Interviewer: The residue that stands out at this site is a valine, a greasy spot in a loop crowded with charges. The target is an N-acetyltransferase from Corynebacterium flavescens, and the binder is a 73-residue minibinder.

The target sequence is MTASPVRILPLNRAEMTGPQLRHLLWLATEYDAERLDSCLREDLPSLGLIAAESDGELEGFAAYDNRGDQAVVEYIAVAESAQGRGLGTELIRHIRRETGRELYLETDDDAVGFYRALGFNIAAAPDDVRWAGRRRYSCRLA

The starting binder is SFLYPMDPASRERYLKRLLASVKIYARRGDEEYREAIRAVLGKLSPEDIERARELARADPEVFEELERILEES

Backbone model:
Amino acid sequence: MTASPVRILPLNRAEMTGPQLRHLLWLATEYDAERLDSCLREDLPSLGLIAAESDGELEGFAAYDNRGDQAVVEYIAVAESAQGRGLGTELIRHIRRETGRELYLETDDDAVGFYRALGFNIAAAPDDVRWAGRRRYSCRLA
Amino acid sequence: SFLYPMDPASRERYLKRLLASVKIYARRGDEEYREAIRAVLGKLSPEDIERARELARADPEVFEELERILEES
């Protein structure tokens, strides 16, 4: 089956409580079950939430905080089966277009190459207790 | 130092994120998570620790837990 067009749109209410979002959040965080549930219930509702959808399936998401001088991307993930289709890029571009602001995020060795290729400026970032022992990078797109 | 030059807004965001982690520990009592928090607190300047206290006062549970961790450092 050829890939259907992807749509980037606000995350809907059914998706907020669905298993696909929970899995995507786990991909972004590796949180255990209790932390995932807490994040879904208490953290995500205060953030801007966008979905990448294809054929009625939630294939990716991003969560961002647009309350300060920058748009801060807190979480972003693409389902394993949908990787390699540019969905991460489309999610980032959507946040840029929607906010019109400098983007900020922090990441690790696994994803820093993705952001470098998108033209983000990369610098060292402080350790994050959520991911102890991982080298952290700050990424900015002016 | 652990804190390379961060602007005030970035420093504030970092401290708030750290306190969110303290809140989760208070709910769970996770010793490994508590040790990770203590390690970061040990790298902060006294000024940053005092700011973290000020921010934590908005949530008594978080403040109480932060103080407990600091006393054990």

How do they meet?

Designer: Every structure and binding effect here is computed, and none is measured. That valine is the target's V129, in a loop running through P126, D127, D128 and R130. The binder's first two helices flank it, and the first also reaches the target's strands and a helix carrying E34 and R35. The parent for each mutant is the best design so far.

Interviewer: Does Y4I/R13F/R27H reduce how well the binder holds the target?

Designer: Yes, the predicted hold is greatly reduced, with no reliable placement. Binder Y4, in the opening loop, has no lasting contact to lose. In the first helix, R13 lies against target V72 and Y104, and R27 pairs with target E42. Both arginines go at once, so I can't apportion the loss.

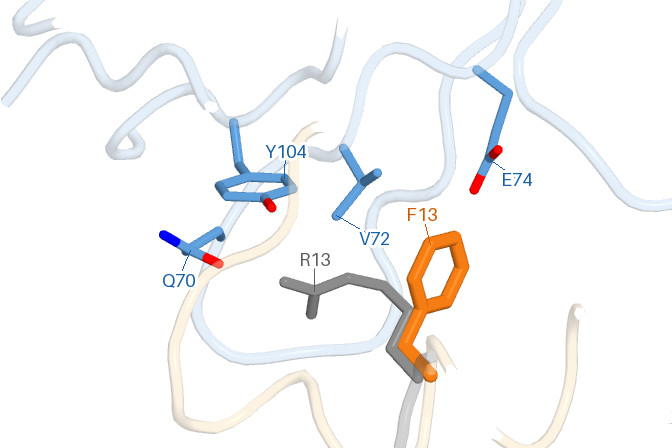
R13F is overlaid on the parent's pose near target V72 and Y104, with the old side chain gray, the new one orange and target residues blue. Only one of the repeated predictions is pictured each time, with dashes for its possible hydrogen bonds; the text goes by what most predictions agree on, which may be fewer bonds.

Interviewer: Quick check on Y4M/I37L: gain, loss, or wash?

Designer: A predicted wash, so the parent stays. Binder position 4 still makes no consistent contact. In the second helix, leucine touches target V129 as isoleucine does, suggesting that either hydrophobic shape serves.

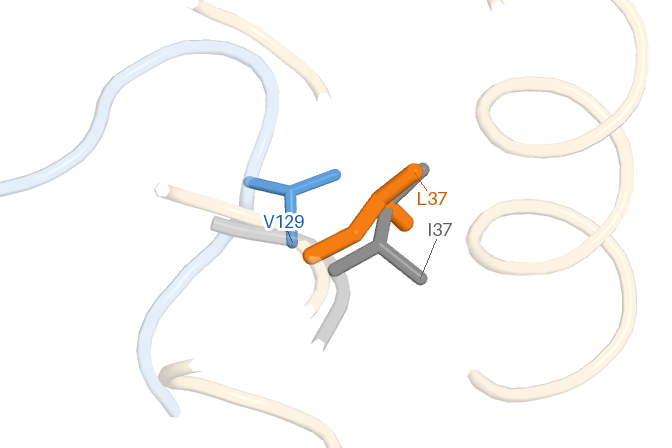
I37L is shown beside target V129.

Interviewer: With F2M/I24N/A36L, does the binder become less sticky?

Designer: Yes, much less sticky in the prediction, and its position is uncertain. In the parent, F2 in the opening loop rests on target P126 and D127, I24 in the first helix on R35, and A36 in the second on V129. A lost ring, a new polar group or extra bulk could each disturb that fit.

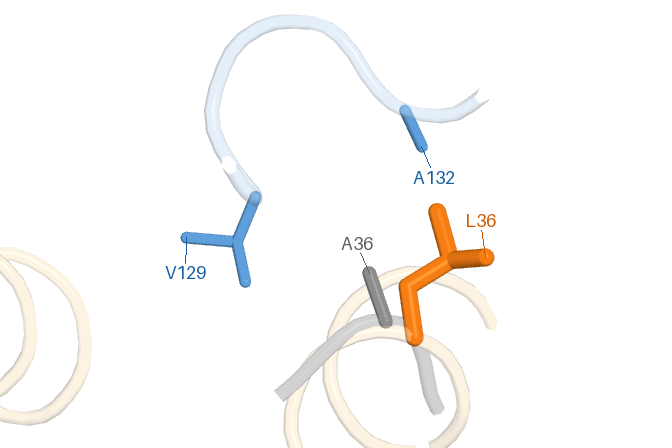
A36L is overlaid on the parent's pose near target V129 and A132.

Interviewer: Does R13Q/R17E weaken the interaction?

Designer: Yes, the modelled interaction weakens sharply, leaving no dependable complex. Binder R17, a helical turn beyond R13, forms salt bridges with target E74 and E106, despite the nearby positive R130. Glutamate there would face like charges, a plausible cause, although R13 is lost too.

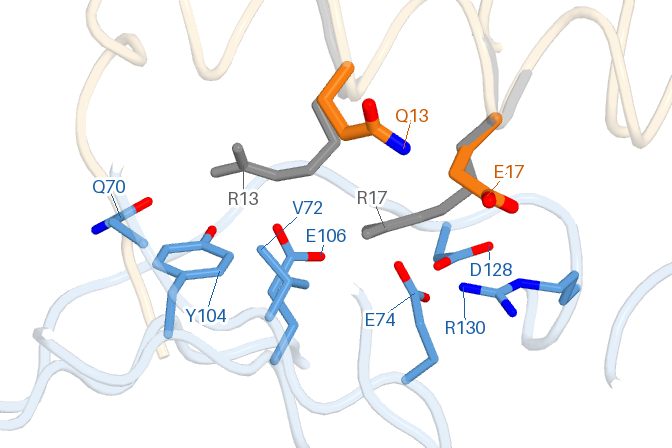
R17E and R13Q are overlaid on the parent's pose near target V72, E74, Y104 and E106.

Interviewer: Weaker or stronger: the binder with Y4F/R17D/K43R?

Designer: Predicted to be far weaker, with no settled pose. Y4F and K43R are conservative, and arginine could in principle keep the salt bridge from the second helix's K43 to target D127. I suspect R17D, which offers a short acid to an acidic patch.

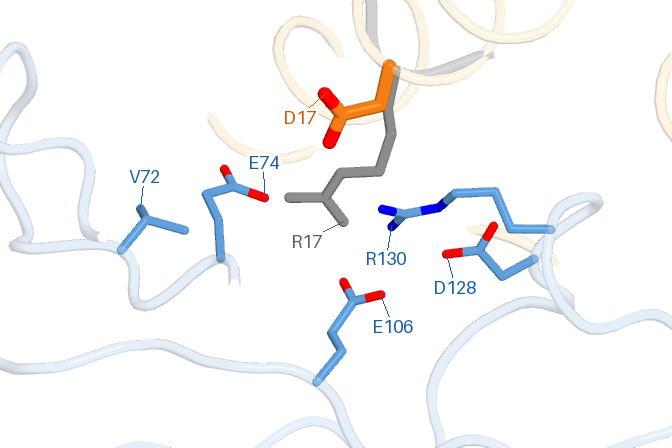
R17D is overlaid on the parent's pose near target E74, E106 and D128.

Interviewer: Does F2L/Y14I/R17N loosen the binder's hold?

Designer: Yes, the computed hold is far looser and the placement unreliable. Binder Y14, in the first helix, leans on target P126 and hydrogen-bonds to the backbone of D127, which isoleucine's side chain cannot do. The mutant also gives up F2's ring and R17's charge, so several explanations compete.

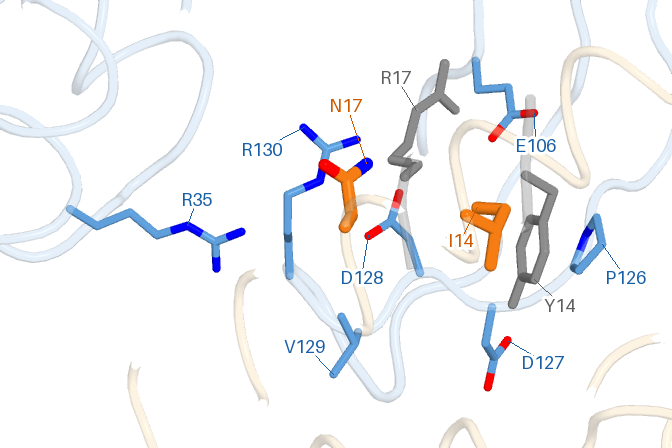
R17N and Y14I are shown with target E106 and the loop from P126 to R130.

Interviewer: And F2H/A36R: gain, loss, or wash?

Designer: A large predicted gain, and this becomes the parent. Binder H2 keeps the contact with target P126 and adds a hydrogen bond to the D127 backbone. R36 touches V129 as alanine does, but also reaches A132 and hydrogen-bonds to the V129 backbone, while binder I37 loses contact. Both new side chains combine a surface for packing with a polar group, which probably suits an exposed loop. I can't credit either alone.

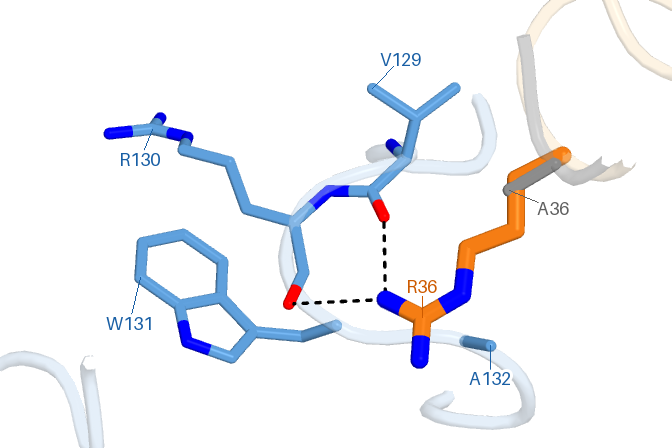
A36R is shown with target V129, R130, W131 and A132.

Interviewer: Is the binder less sticky with M6F/S10E?

Designer: Yes, it is predicted to be much less sticky. In the binder's opening loop, F6 touches target P126 as methionine does. Early in the first helix, S10's hydrogen bond to target R140 becomes a salt bridge from E10, which also meets Y104. Binder R36 comes off V129, while S21 and I37 settle against it. These contacts look reasonable and don't explain so large a drop.

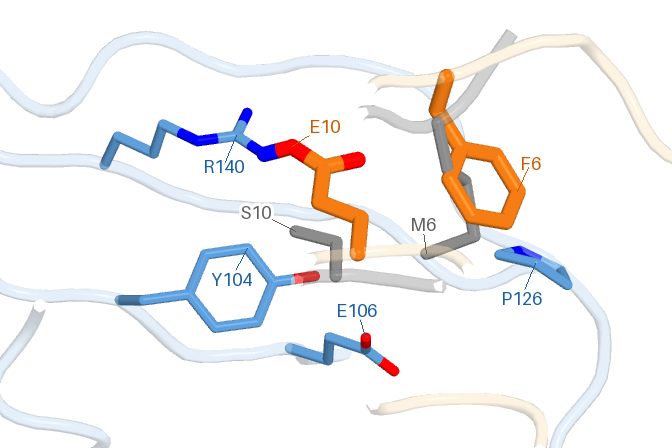
S10E and M6F are shown with target Y104, P126 and R140.

Interviewer: Does M6F/R13F weaken the interaction?

Designer: Yes, severely in the prediction, with no trustworthy arrangement. In this parent, binder R13 hydrogen-bonds to target Q70 as well as lying against V72 and Y104. Phenylalanine can pack but cannot supply that bond. That may matter, though M6F is also present.

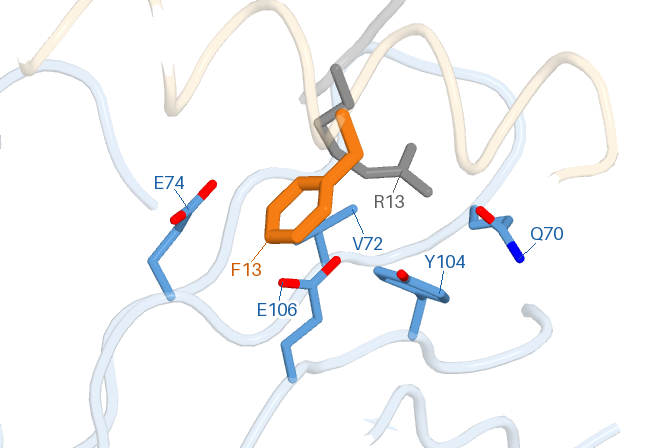
R13F is shown with target Q70, V72 and Y104.

Interviewer: Weaker or stronger with L3F/R28E/Y33M?

Designer: Far weaker, by prediction. Binder position 3 keeps its contact with target P126, and position 33, in the second helix, keeps V129. The clearest change is at the end of the first helix, where R28's salt bridges to target D32 and E34 give way to an acid facing acids. Repulsion is the likely cost, even though binder R17 regains E74.

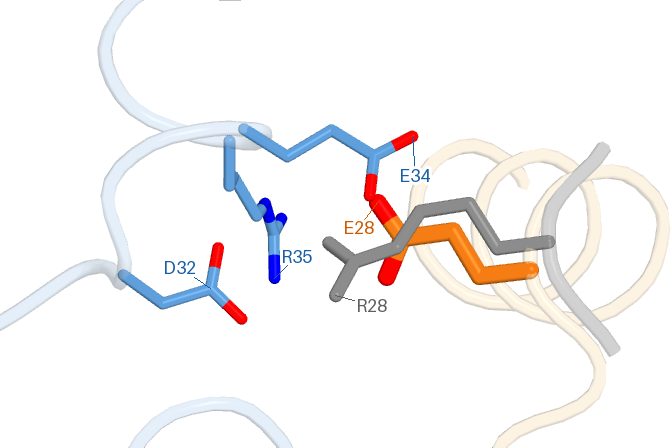
R28E is shown with target D32, E34 and R35.

Interviewer: Does H2L/Y33V reduce the hold on the target?

Designer: Yes, the predicted hold is reduced. Binder L2 still touches target P126 but lacks histidine's bond to the D127 backbone. V33, apparently too short, loses V129, and binder K43 loses its salt bridge to D127. Renewed contacts from I37 and R17 don't seem to compensate.

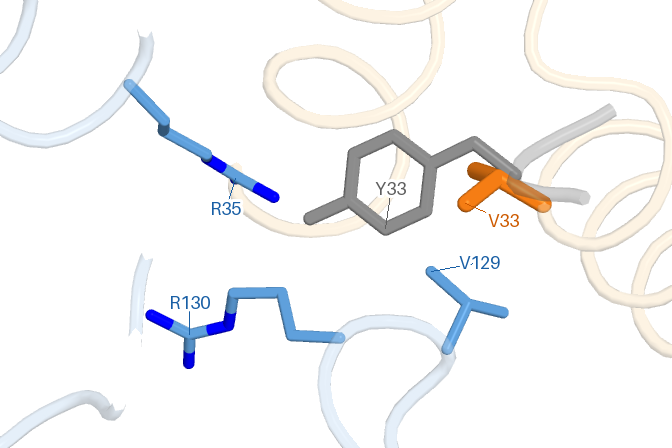
Y33V is shown with target R35, V129 and R130.

Interviewer: What about R13A/Y14M/R17E: gain, loss, or wash?

Designer: A heavy predicted loss, without a credible docking. This strips one face of the binder's first helix. Alanine lacks R13's reach, methionine lacks Y14's hydroxyl, and glutamate reverses the charge that pairs with target E106 and D128 in this parent.

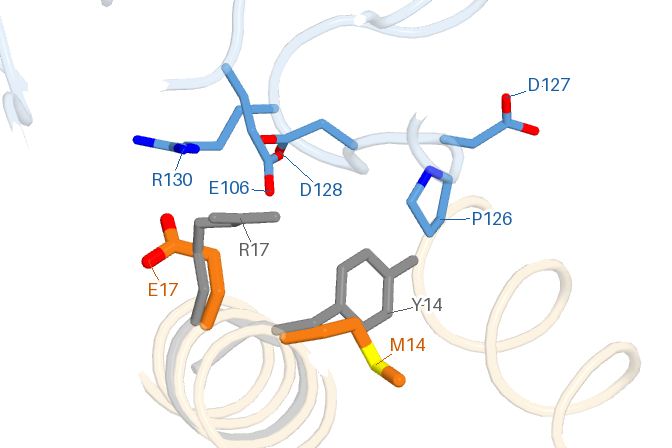
R17E and Y14M are overlaid on the parent's pose near target E106, P126, D127 and D128.

Interviewer: Does L3M/R28Y make the binder less sticky?

Designer: Yes, far less sticky as modelled. Binder M3 loses leucine's contact with target P126. Y28 touches target E34 and S38 and hydrogen-bonds to R41, but gives up the salt bridges to D32 and E34. Together with the R28E mutant, this suggests the patch prefers a positive partner, though neither isolates position 28.

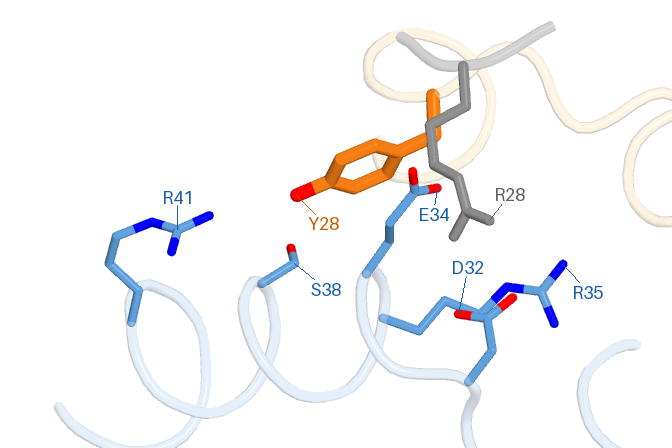
R28Y is shown with target D32, E34, S38 and R41.

Interviewer: Does L18V/S21D/Y33E weaken the interaction?

Designer: Yes, the predicted interaction is much weaker, and the pose is unresolved. In the parent, L18 and Y33 flank target V129 from the binder's first and second helices, and S21 just grazes V129 and R130. Shrinking the leucine and adding acids probably spoils the valine's hydrophobic surroundings.

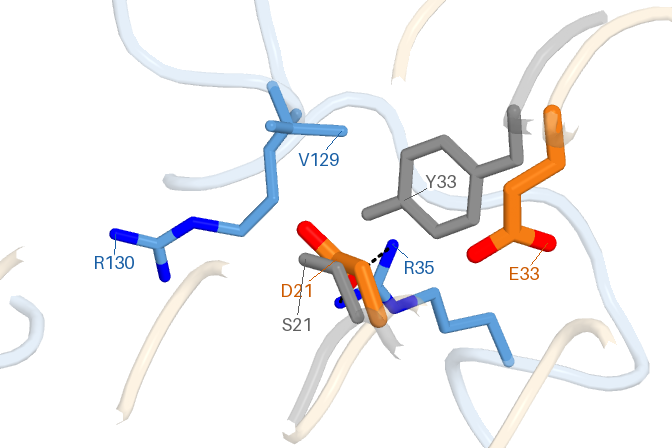
S21D and Y33E are shown with target R35, V129 and R130.

Interviewer: Weaker or stronger with H2V/R17T?

Designer: Much weaker in the prediction, with no clear binding position. Valine's side chain cannot reproduce binder H2's hydrogen bond, and threonine has neither the length nor the charge that R17 brings to target E106 and D128.

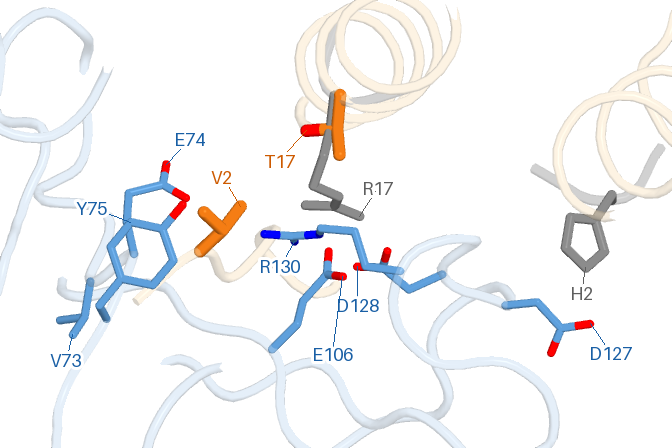
R17T and H2V are overlaid on the parent's pose near target E106, D127 and D128.

Interviewer: Does R17K/R27E/D30Q loosen the hold?

Designer: Yes, the computed hold drops steeply, and the placement is doubtful. Lysine keeps binder R17's charge but lacks its broad guanidinium group for bridging acids. R27E reverses a charge paired with target E42, while binder D30, between the helices, has no regular partner. Lysine may be insufficient, but R27E clouds that reading.

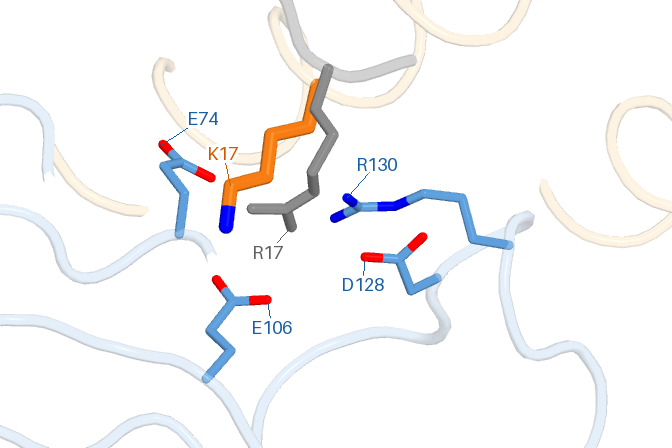
R17K is shown with target E74, E106, D128 and R130.

Interviewer: Now P5N/M6F/S10E: gain, loss, or wash?

Designer: A predicted gain, making this the parent. Binder P5 has no stable contact, whereas N5 hydrogen-bonds to the backbone of target A124. F6 stays on P126. E10 pairs with R140, replacing binder D7 there, touches Y104 and hydrogen-bonds to Q70, despite the nearby acid E102. Since M6F/S10E fares badly on the same parent, P5N makes the difference in this combination. Removing proline may free the loop to seat its neighbours.

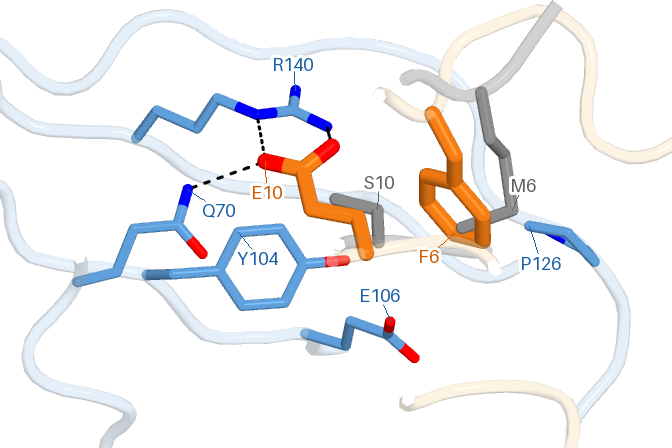
S10E and M6F are shown with target Q70, Y104, P126 and R140.

Interviewer: With R27H/E65A, is the binder less sticky?

Designer: No, it is predicted to be stickier, so both substitutions are kept. By this parent, binder R27 no longer contacts the target consistently, and neither does H27. Position 65, in the binder's fourth helix, has no partner before or after. The contacts don't explain the gain.

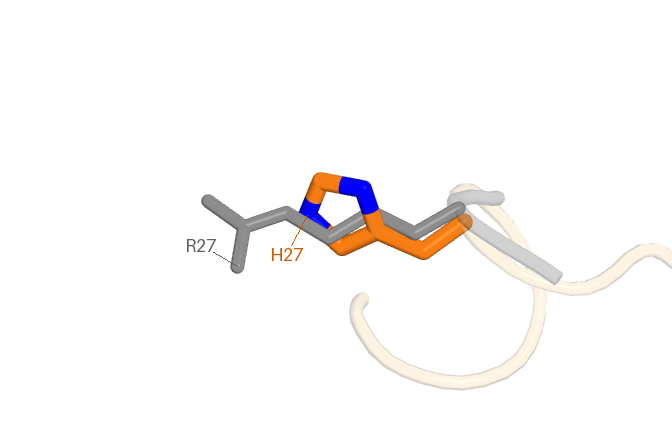
R27H is shown with no target residue close enough to draw.

Interviewer: Which design comes out best overall?

Designer: That last mutant, carrying F2H/P5N/M6F/S10E/R27H/A36R/E65A. It is predicted to bind far better than the start, with a confidently modelled interface, although the hydrogen bonds from H2 and N5 don't persist in it.

Its sequence is SHLYNFDPAERERYLKRLLASVKIYAHRGDEEYRERIRAVLGKLSPEDIERARELARADPEVFEALERILEES

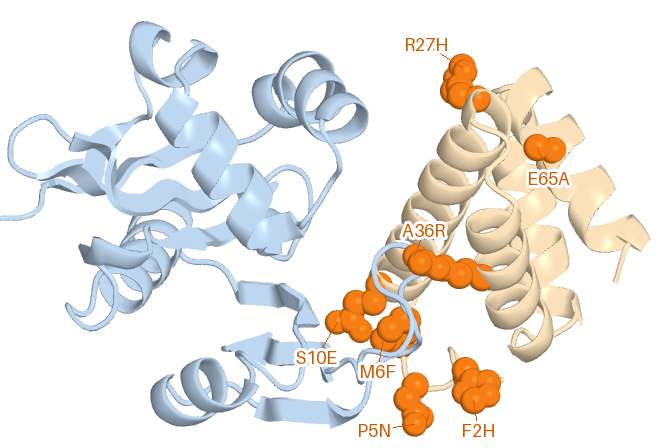
The final complex shows the target in pale blue and the binder in pale orange, with side chains that differ from the start as orange spheres.

Interviewer: So what does this target want from a binder?

Designer: The predictions favor hydrophobic cover for its loop, with binder L3, F6 and Y14 against P126, and Y33, R36 and I37 around V129. Leucine also appears acceptable at 37. They favor side chains that both pack and hydrogen-bond: Y14 and R36 to the loop's backbone, and R13 to Q70 beside V72 and Y104.

They also favor matched charges, with binder R17 facing E106 and D128, R28 facing D32, and K43 facing D127. E10 opposite R140, together with F6, is favored only when asparagine replaces P5.

Most substitutions come in groups, so individual roles remain inferences. Still, the predictions argue against replacing binder R13 or R17, removing the positive charge at 28, or putting shorter or acidic side chains around the target's V129.